Side-chain changes in a minibinder against a YwpF-like protein

The target is a YwpF-like protein from the Terrabacteria group.

Target sequence: MKTFKLKKLVVIEDVNDKQKRHKINLIDGLIINREDELNRWVIEAFVSSDYIDFFKRFESRESIQLEVKITKETNPPARFTTKMIGMNEMDDKMNVLFIGTIVDERLSDVENTLERLIKEGYKGDELLQQFKKSL

Starting binder sequence: NVRDYLVRVALEFDDGRYYLFAFEARGRSEEEALSRVADRVRERVRSVVESFAEDEGLEVVKVYVGVFRLN

The two are predicted to dock like this:
């Protein structure tokens, strides 16, 4: 298990085919790489309890897209596909926990390349040869 | 059934600063999972409190503990 500072959190939701971005004012935060077989991460946001009604809207969502900055606010953002696993109110503060997997843009590029080649009619050995050329 | 739990801790200092840490623990309940990491939690709290007191003259004013089931 490896632990990192969560420096920035944006909750992303799709509303009427438009992406809404909600920047969260963190008191602090923690990102945990569980290093398990499923490559799951835990993201903890420590925030004002003023956020309780906001996060309650996401409690039952099947999938919650998060954009985070790890360790330093100047680092490149990372995207996660998550679900909420816990929310705990503590006086005027609260924490919210998400579990999920990192979005791998390389895998998305591979899948897009294969889909294109299949639509162009490549099969079997031809598909493999064309895919190797696109690497 | 034995489950995976996250024991998370937040320390609040008298200047409004926070220090967060966590331990993963296995157990049949939240209580068992917490008990398995209780000594590590106490040791980390002591270490952090001593460091902030010596280096910055700060004192802990609040401790927040939470236990969450991961699976």
């Amino acid at each position: 298990m490896k632990t990192f500072k969560l420096k920035k959190l944006v909750v992303i939701e799709d509303v009427n085919d438009k992406q809404k971005r909600h920047k969260i004012n963190l008191i602090d935060g923690l990102i945990i790489n569980r290093e398990d077989e499923l490559n799951r991460w835990v993201i903890e946001a420590f925030v004002s309890s003023d956020y309780i009604d906001f996060f309650k809207r996401f409690e039952s969502r099947e999938s919650i897209q998060l954009e985070v900055k790890i360790t330093k606010e100047t680092n490149p953002p990372a995207r996660f596909t998550t679900k909420m696993i816990g929310m705990n109110e503590m006086d005027d503060k609260m924490n919210v926990l998400f579990i999920g997997t990192i979005v791998d843009e390389r895998l998305s590029d591979v899948e897009n390349t294969l889909e294109r080649l299949i639509k162009e009619g490549y099969k079997g050995d031809e598909l493999l040869q064309q895919f190797k050329k696109s690497l | 059934n034995v489950r995976d739990y996250l024991v998370r801790v937040a320390l609040e200092f008298d200047d409004g600063r926070y220090y967060l840490f966590a331990f993963e623990a296995r157990g049949r309940s939240e209580e068992e999972a917490l008990s398995r990491v209780a000594d590590r939690v106490r040791e980390r709290v002591r270490s952090v409190v001593e460091s902030f007191a010596e280096d910055e003259g700060l004192e802990v004013v609040k401790v927040y503990v939470g236990v969450f089931r991961l699976n």

All structures and outcomes are computed rather than measured, with each shift in binding reflecting how a structure prediction model rates that variant's interface.

R8W, in the binder's first strand, is expected to help greatly. The arginine forms a salt bridge with target E44, whereas the tryptophan lies against target N88, M90 and N95. A broad, uncharged ring appears to suit this patch of the target's sheet better than a charge pair does. The change is carried forward.

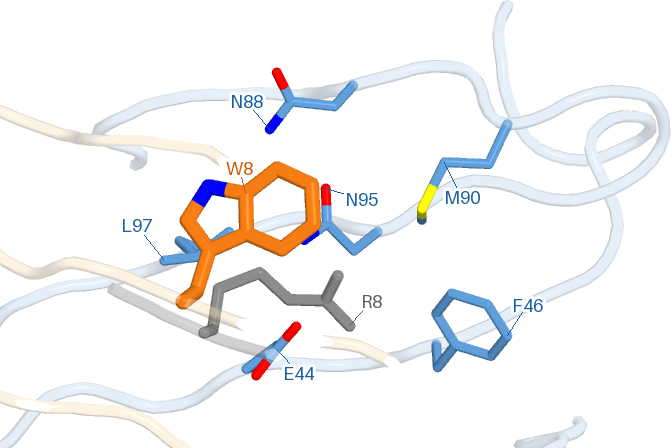
R8W, with the old side chain in gray, the new one in orange and target residues, including E44, N88, M90 and N95, in blue. In every panel, a dashed line is a polar contact in that particular model; only those that persist from model to model count as bonds in the text.

Y18F, in the second strand, leaves the ranking essentially unchanged and is not kept. Either ring contacts target I27, F46 and K93, so the tyrosine hydroxyl seems to add little in this background.

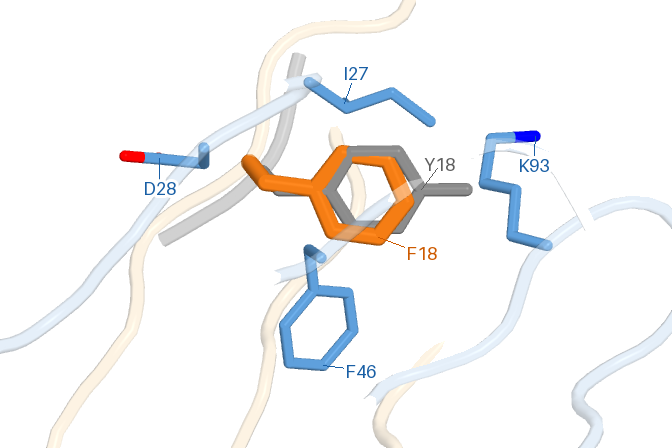
Y18F beside target I27, D28, F46 and K93.

With A22I, also in the second strand, the design is expected to be a stronger binder. Alanine hardly reaches target L30 and I32, while isoleucine rests on both, plausibly filling a hydrophobic gap. Nearby, binder L6 shifts from target I32 to V42 and L97, and binder W8 gains a hydrogen bond to target E44. R8W/A22I becomes the best design so far.

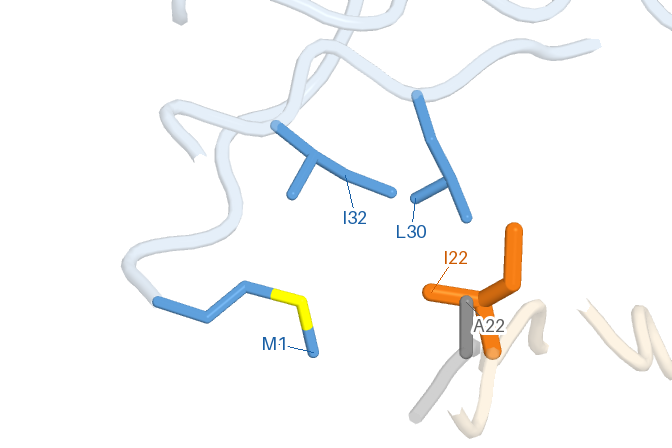
A22I beside target M1, L30 and I32.

E24W ranks far lower than the best design so far. This second-strand glutamate touches target M1 and forms a salt bridge with R34, in a target loop. Tryptophan leans on target R34 and R40 but offers them no negative charge, and the new packing apparently cannot replace what is lost.

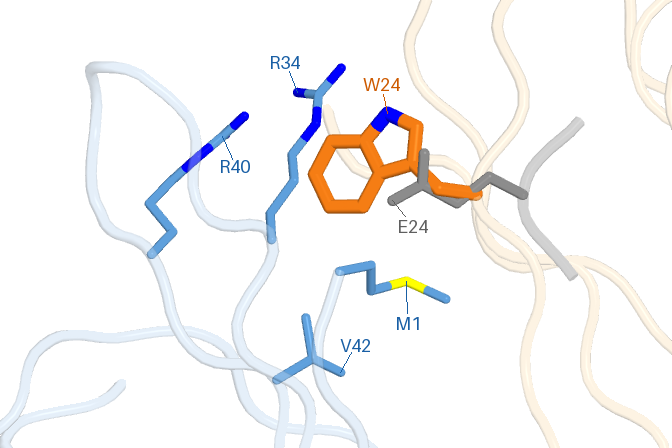
E24W beside target M1, R34, R40 and V42.

E24D is expected to hurt greatly. Aspartate retains the salt bridge to target R34 but, being shorter, loses the contact with target M1. Taken with E24W, this suggests that charge alone is insufficient and that glutamate's reach and shape also matter. Binder E24 stays.

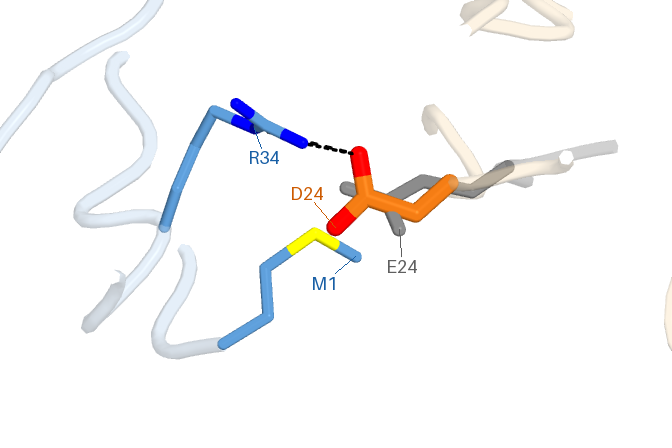
E24D beside target M1 and R34.

W8R, a return to the starting residue, is expected to give a much weaker binder. Arginine restores the salt bridge to target E44 and still touches target F46 and N95, but it gives up the tryptophan's contact with target M90. The predictions thus prefer the ring to the charge pair with or without A22I.

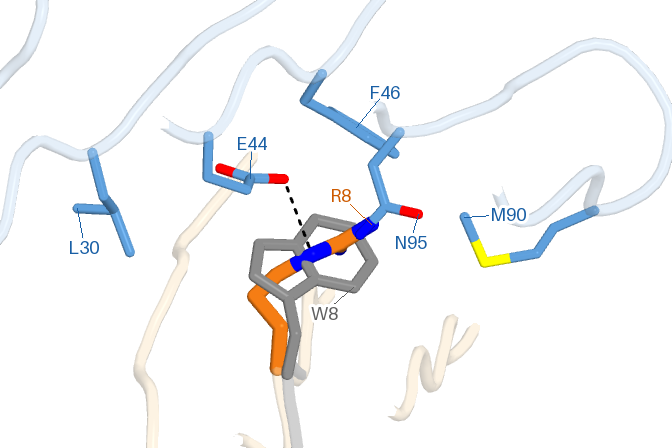
W8R beside target E44, F46, M90 and N95.

The W8I variant also ranks far lower. Isoleucine contacts target E44 and L97 but no longer covers target F46, M90 or N95, and its side chain cannot donate a hydrogen bond. Hydrophobic character alone does not seem to satisfy this site, and the tryptophan is retained.

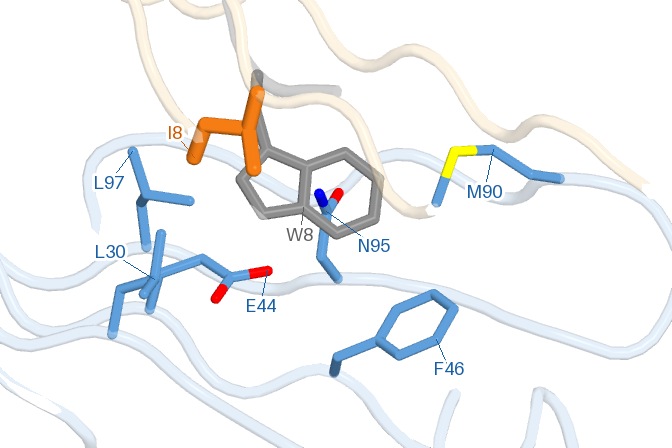
W8I beside target E44, F46, M90, N95 and L97.

F21Y, in the second strand, is expected to hurt and is set aside. Phenylalanine only grazes target L30, while tyrosine makes contact with target T3. Binder W8 meanwhile loses its hydrogen bond to target E44. The added hydroxyl may alter how the binder sits, although the contacts give no firm cause.

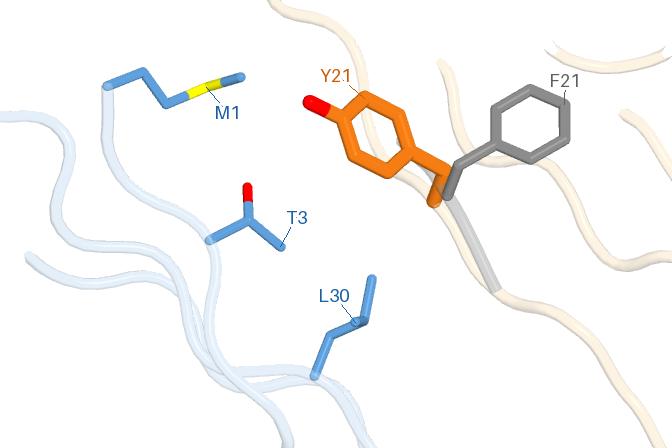
F21Y beside target M1, T3 and L30.

Y18F, now made with A22I present, ranks lower. Phenylalanine keeps the contacts with target I27 and F46 and adds target K93, so nothing local explains the drop. Because the same change is neutral before A22I, its effect may depend on the rest of the interface. The tyrosine remains.

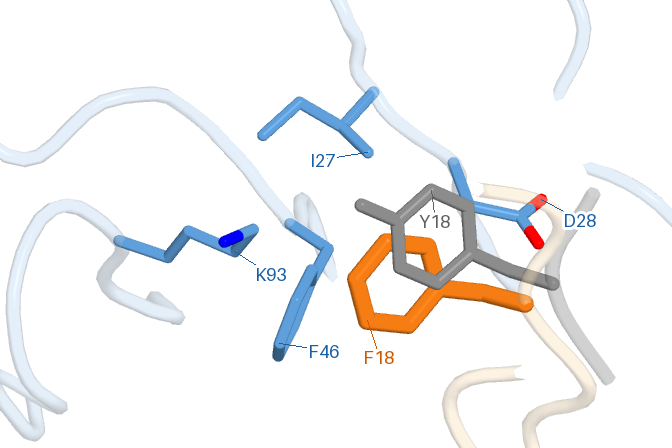
Y18F in the R8W/A22I design, beside target I27, D28, F46 and K93.

A10I, in the first strand, is expected neither to help nor to hurt, and it is not adopted. Alanine already touches target F46, and isoleucine extends to target M90 as well. That gain may be offset as binder W8 parts from target E44 and binder L6 from target L97. These same losses accompany several lower-ranked variants, so they are unlikely to explain those outcomes by themselves.

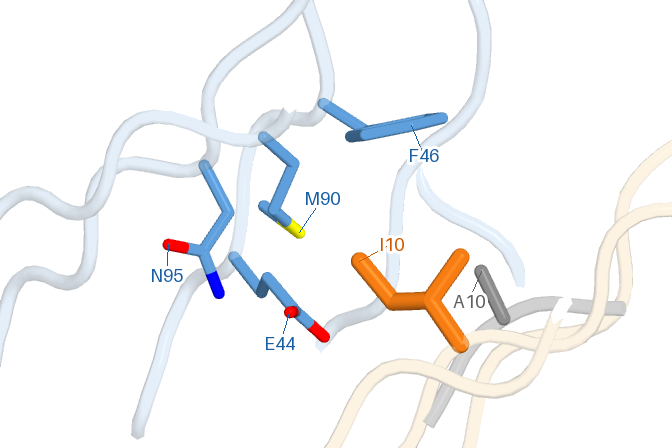
A10I beside target E44, F46, M90 and N95.

W8S ranks about level with the best design so far. Serine gives up the ring's packing but forms hydrogen bonds with target E44 and N95, which may compensate. Tryptophan and serine are both uncharged, can donate a hydrogen bond and reach target N95, a combination that neither arginine nor isoleucine offers. This may matter more than size. With no gain from serine, binder W8 is kept.

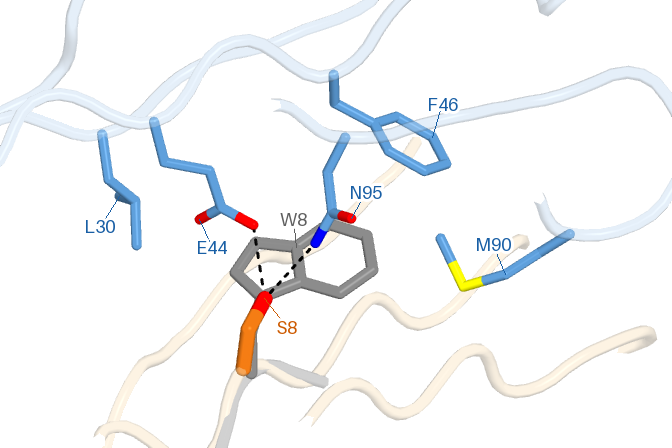
W8S beside target E44, F46, M90 and N95.

In the third strand, G66Y is expected to weaken binding sharply. Glycine makes only marginal contact with target N88 and M90. Tyrosine presses against both, but binder A10 and Y64 lose contact with target F46. The ring is probably too bulky for the space and displaces neighboring packing, and the change is dropped.

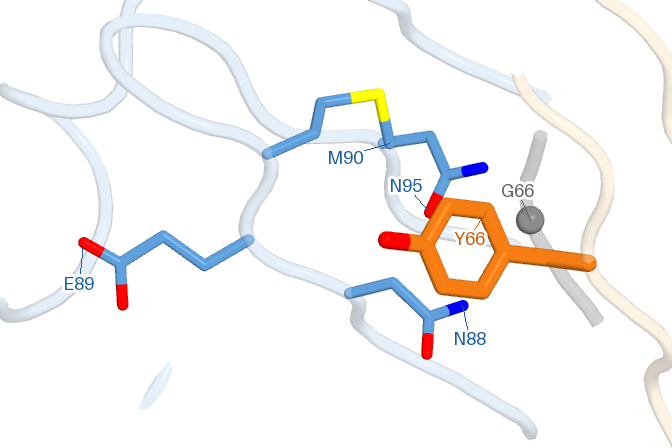
G66Y beside target N88, E89, M90 and N95.

L70A, in the binder's C-terminal tail, ranks far lower. Leucine only brushes target R34, I85, L97 and I99, and alanine's contacts are similarly faint, so direct packing hardly accounts for the size of the effect. However, the backbone hydrogen bond between binder V67 and target N88 disappears. The leucine, which is retained, may help seat the third strand, though W8S loses that bond at no apparent cost.

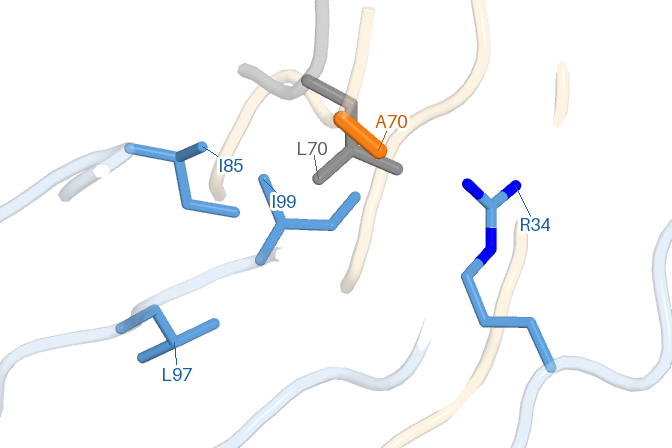
L70A beside target R34, I85, L97 and I99.

R69W, at the end of the third strand, is expected to make a weaker binder and is not taken forward. Both side chains have minimal contact with target I85, and nothing shifts elsewhere in the interface. The contacts leave this outcome unexplained.

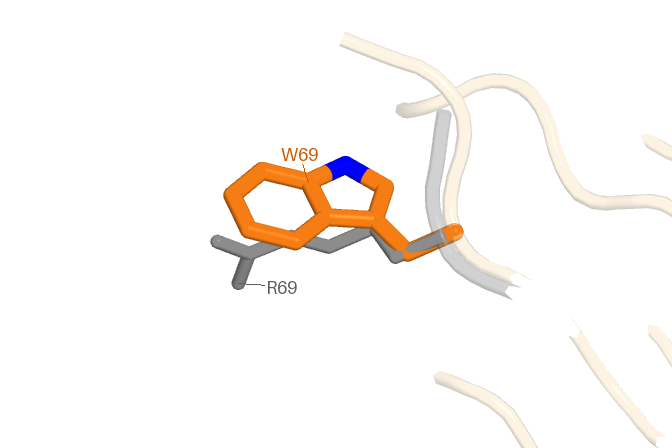
R69W, with no target residue near enough to be drawn.

K62I is expected to hurt. This third-strand lysine forms a salt bridge with D91, in a target loop, which the shorter, uncharged isoleucine scarcely reaches. Binder Y64 gains a hydrogen bond to target D91, but this seems not to make up for the lost charge pair. The lysine stays.

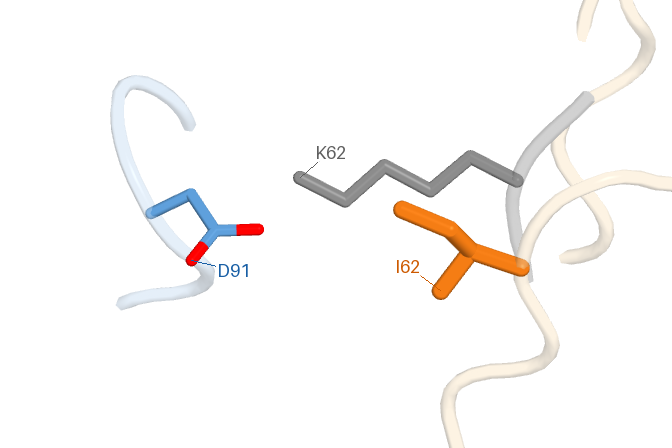
K62I beside target D91.

L20F, in the second strand, ranks far below the best design so far. Leucine lies across target D28, G29 and L30, where the glycine leaves the target's backbone accessible. Phenylalanine reaches target F46 but loses target G29, suggesting that a rigid ring cannot settle as closely onto this strand.

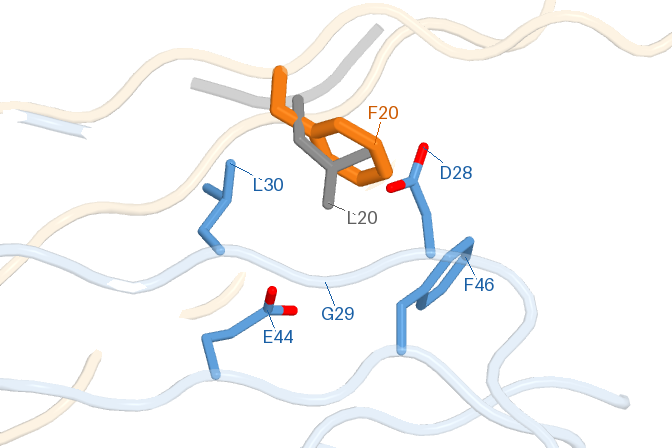
L20F beside target D28, G29, L30 and F46.

L20E is expected to make little difference and is not kept. Glutamate preserves the contacts with target D28, G29 and L30 and adds a hydrogen bond to the backbone of that glycine. It also brings a negative charge close to target D28 and E44, and the repulsion may cancel the benefit of the new bond.

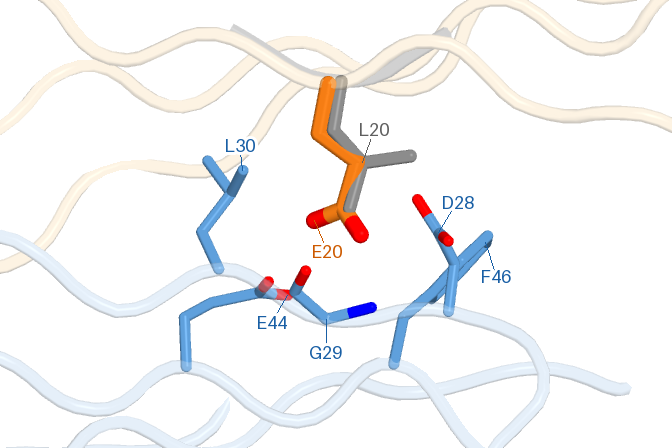
L20E beside target D28, G29, L30 and E44.

With L20Y, a much weaker binder is expected. Tyrosine touches target D28 and L30 but, like phenylalanine, misses target G29. Both tolerated residues keep that contact and both aromatic ones lose it, so shape appears to count for more than polarity here. Binder L20 is retained.

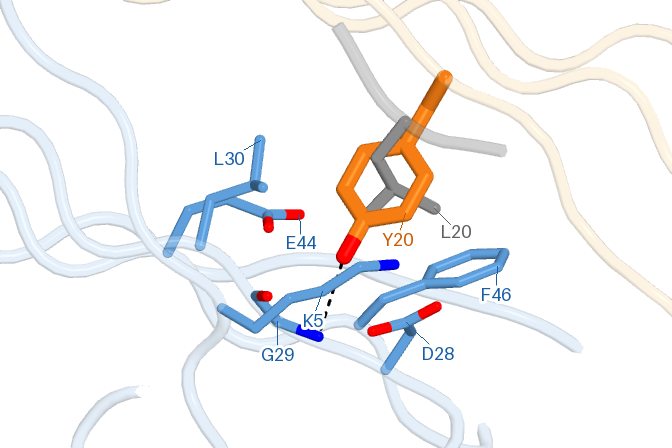
L20Y beside target D28, G29, L30 and F46.

G66S ranks higher than the best design so far and is carried forward. Where glycine offers almost no contact, serine forms hydrogen bonds with target N88 and N95 and rests against target M90. The contrast with G66Y suggests room for a small polar group that can pair with the asparagines without crowding its neighbors.

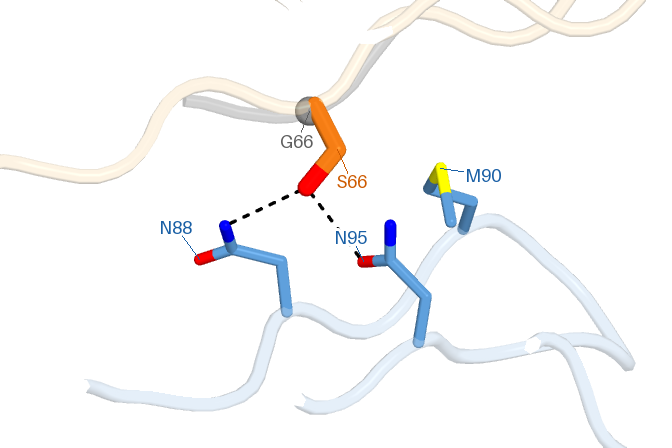
G66S beside target N88, M90 and N95.

The best design overall is R8W/A22I/G66S. It ranks far higher than the starting design, and its interface is predicted with confidence.

Final binder sequence: NVRDYLVWVALEFDDGRYYLFIFEARGRSEEEALSRVADRVRERVRSVVESFAEDEGLEVVKVYVSVFRLN

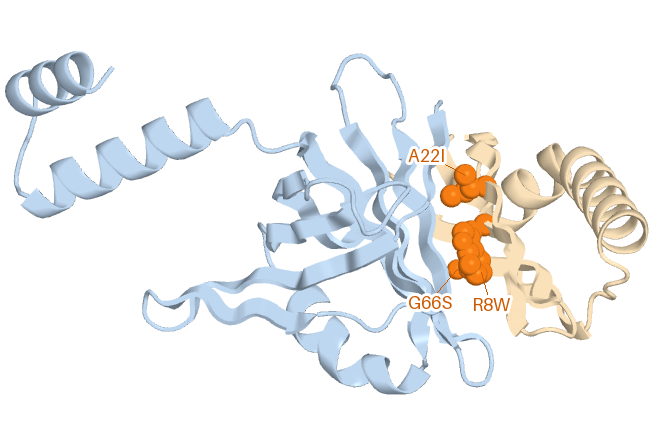
The final complex, with the target in pale blue, the binder in pale orange and the side chains changed by R8W/A22I/G66S as orange spheres.

Against this target, the predictions favor a binder sheet whose side chains closely match the space over the target's strands. Binder position 8 does best with an uncharged hydrogen-bond donor near target E44 and N95, either tryptophan, which also covers target F46 and M90, or serine, which ranks similarly before G66S is added. Position 22 favors a branched hydrophobic residue against target I32, and position 66 a small polar one beside target N88 and N95. Position 20 suits a non-aromatic side chain, such as leucine, that can lie over target G29.

Around these positions, the favored design keeps binder Y18 and Y64 on target F46, binder L6 on target V42 and binder F68 against target G86, M87 and L97, although of these binder residues only Y18 is varied. Salt bridges from binder E24 to target R34 and from binder K62 to target D91 engage the target's loops. The predictions disfavor arginine or isoleucine at binder position 8, aromatic rings at 20 or 66, aspartate or tryptophan at 24 and isoleucine at 62. They also favor keeping binder F21, R69 and L70, where the replacements tried are expected to hurt even though the original residues make little contact with the target.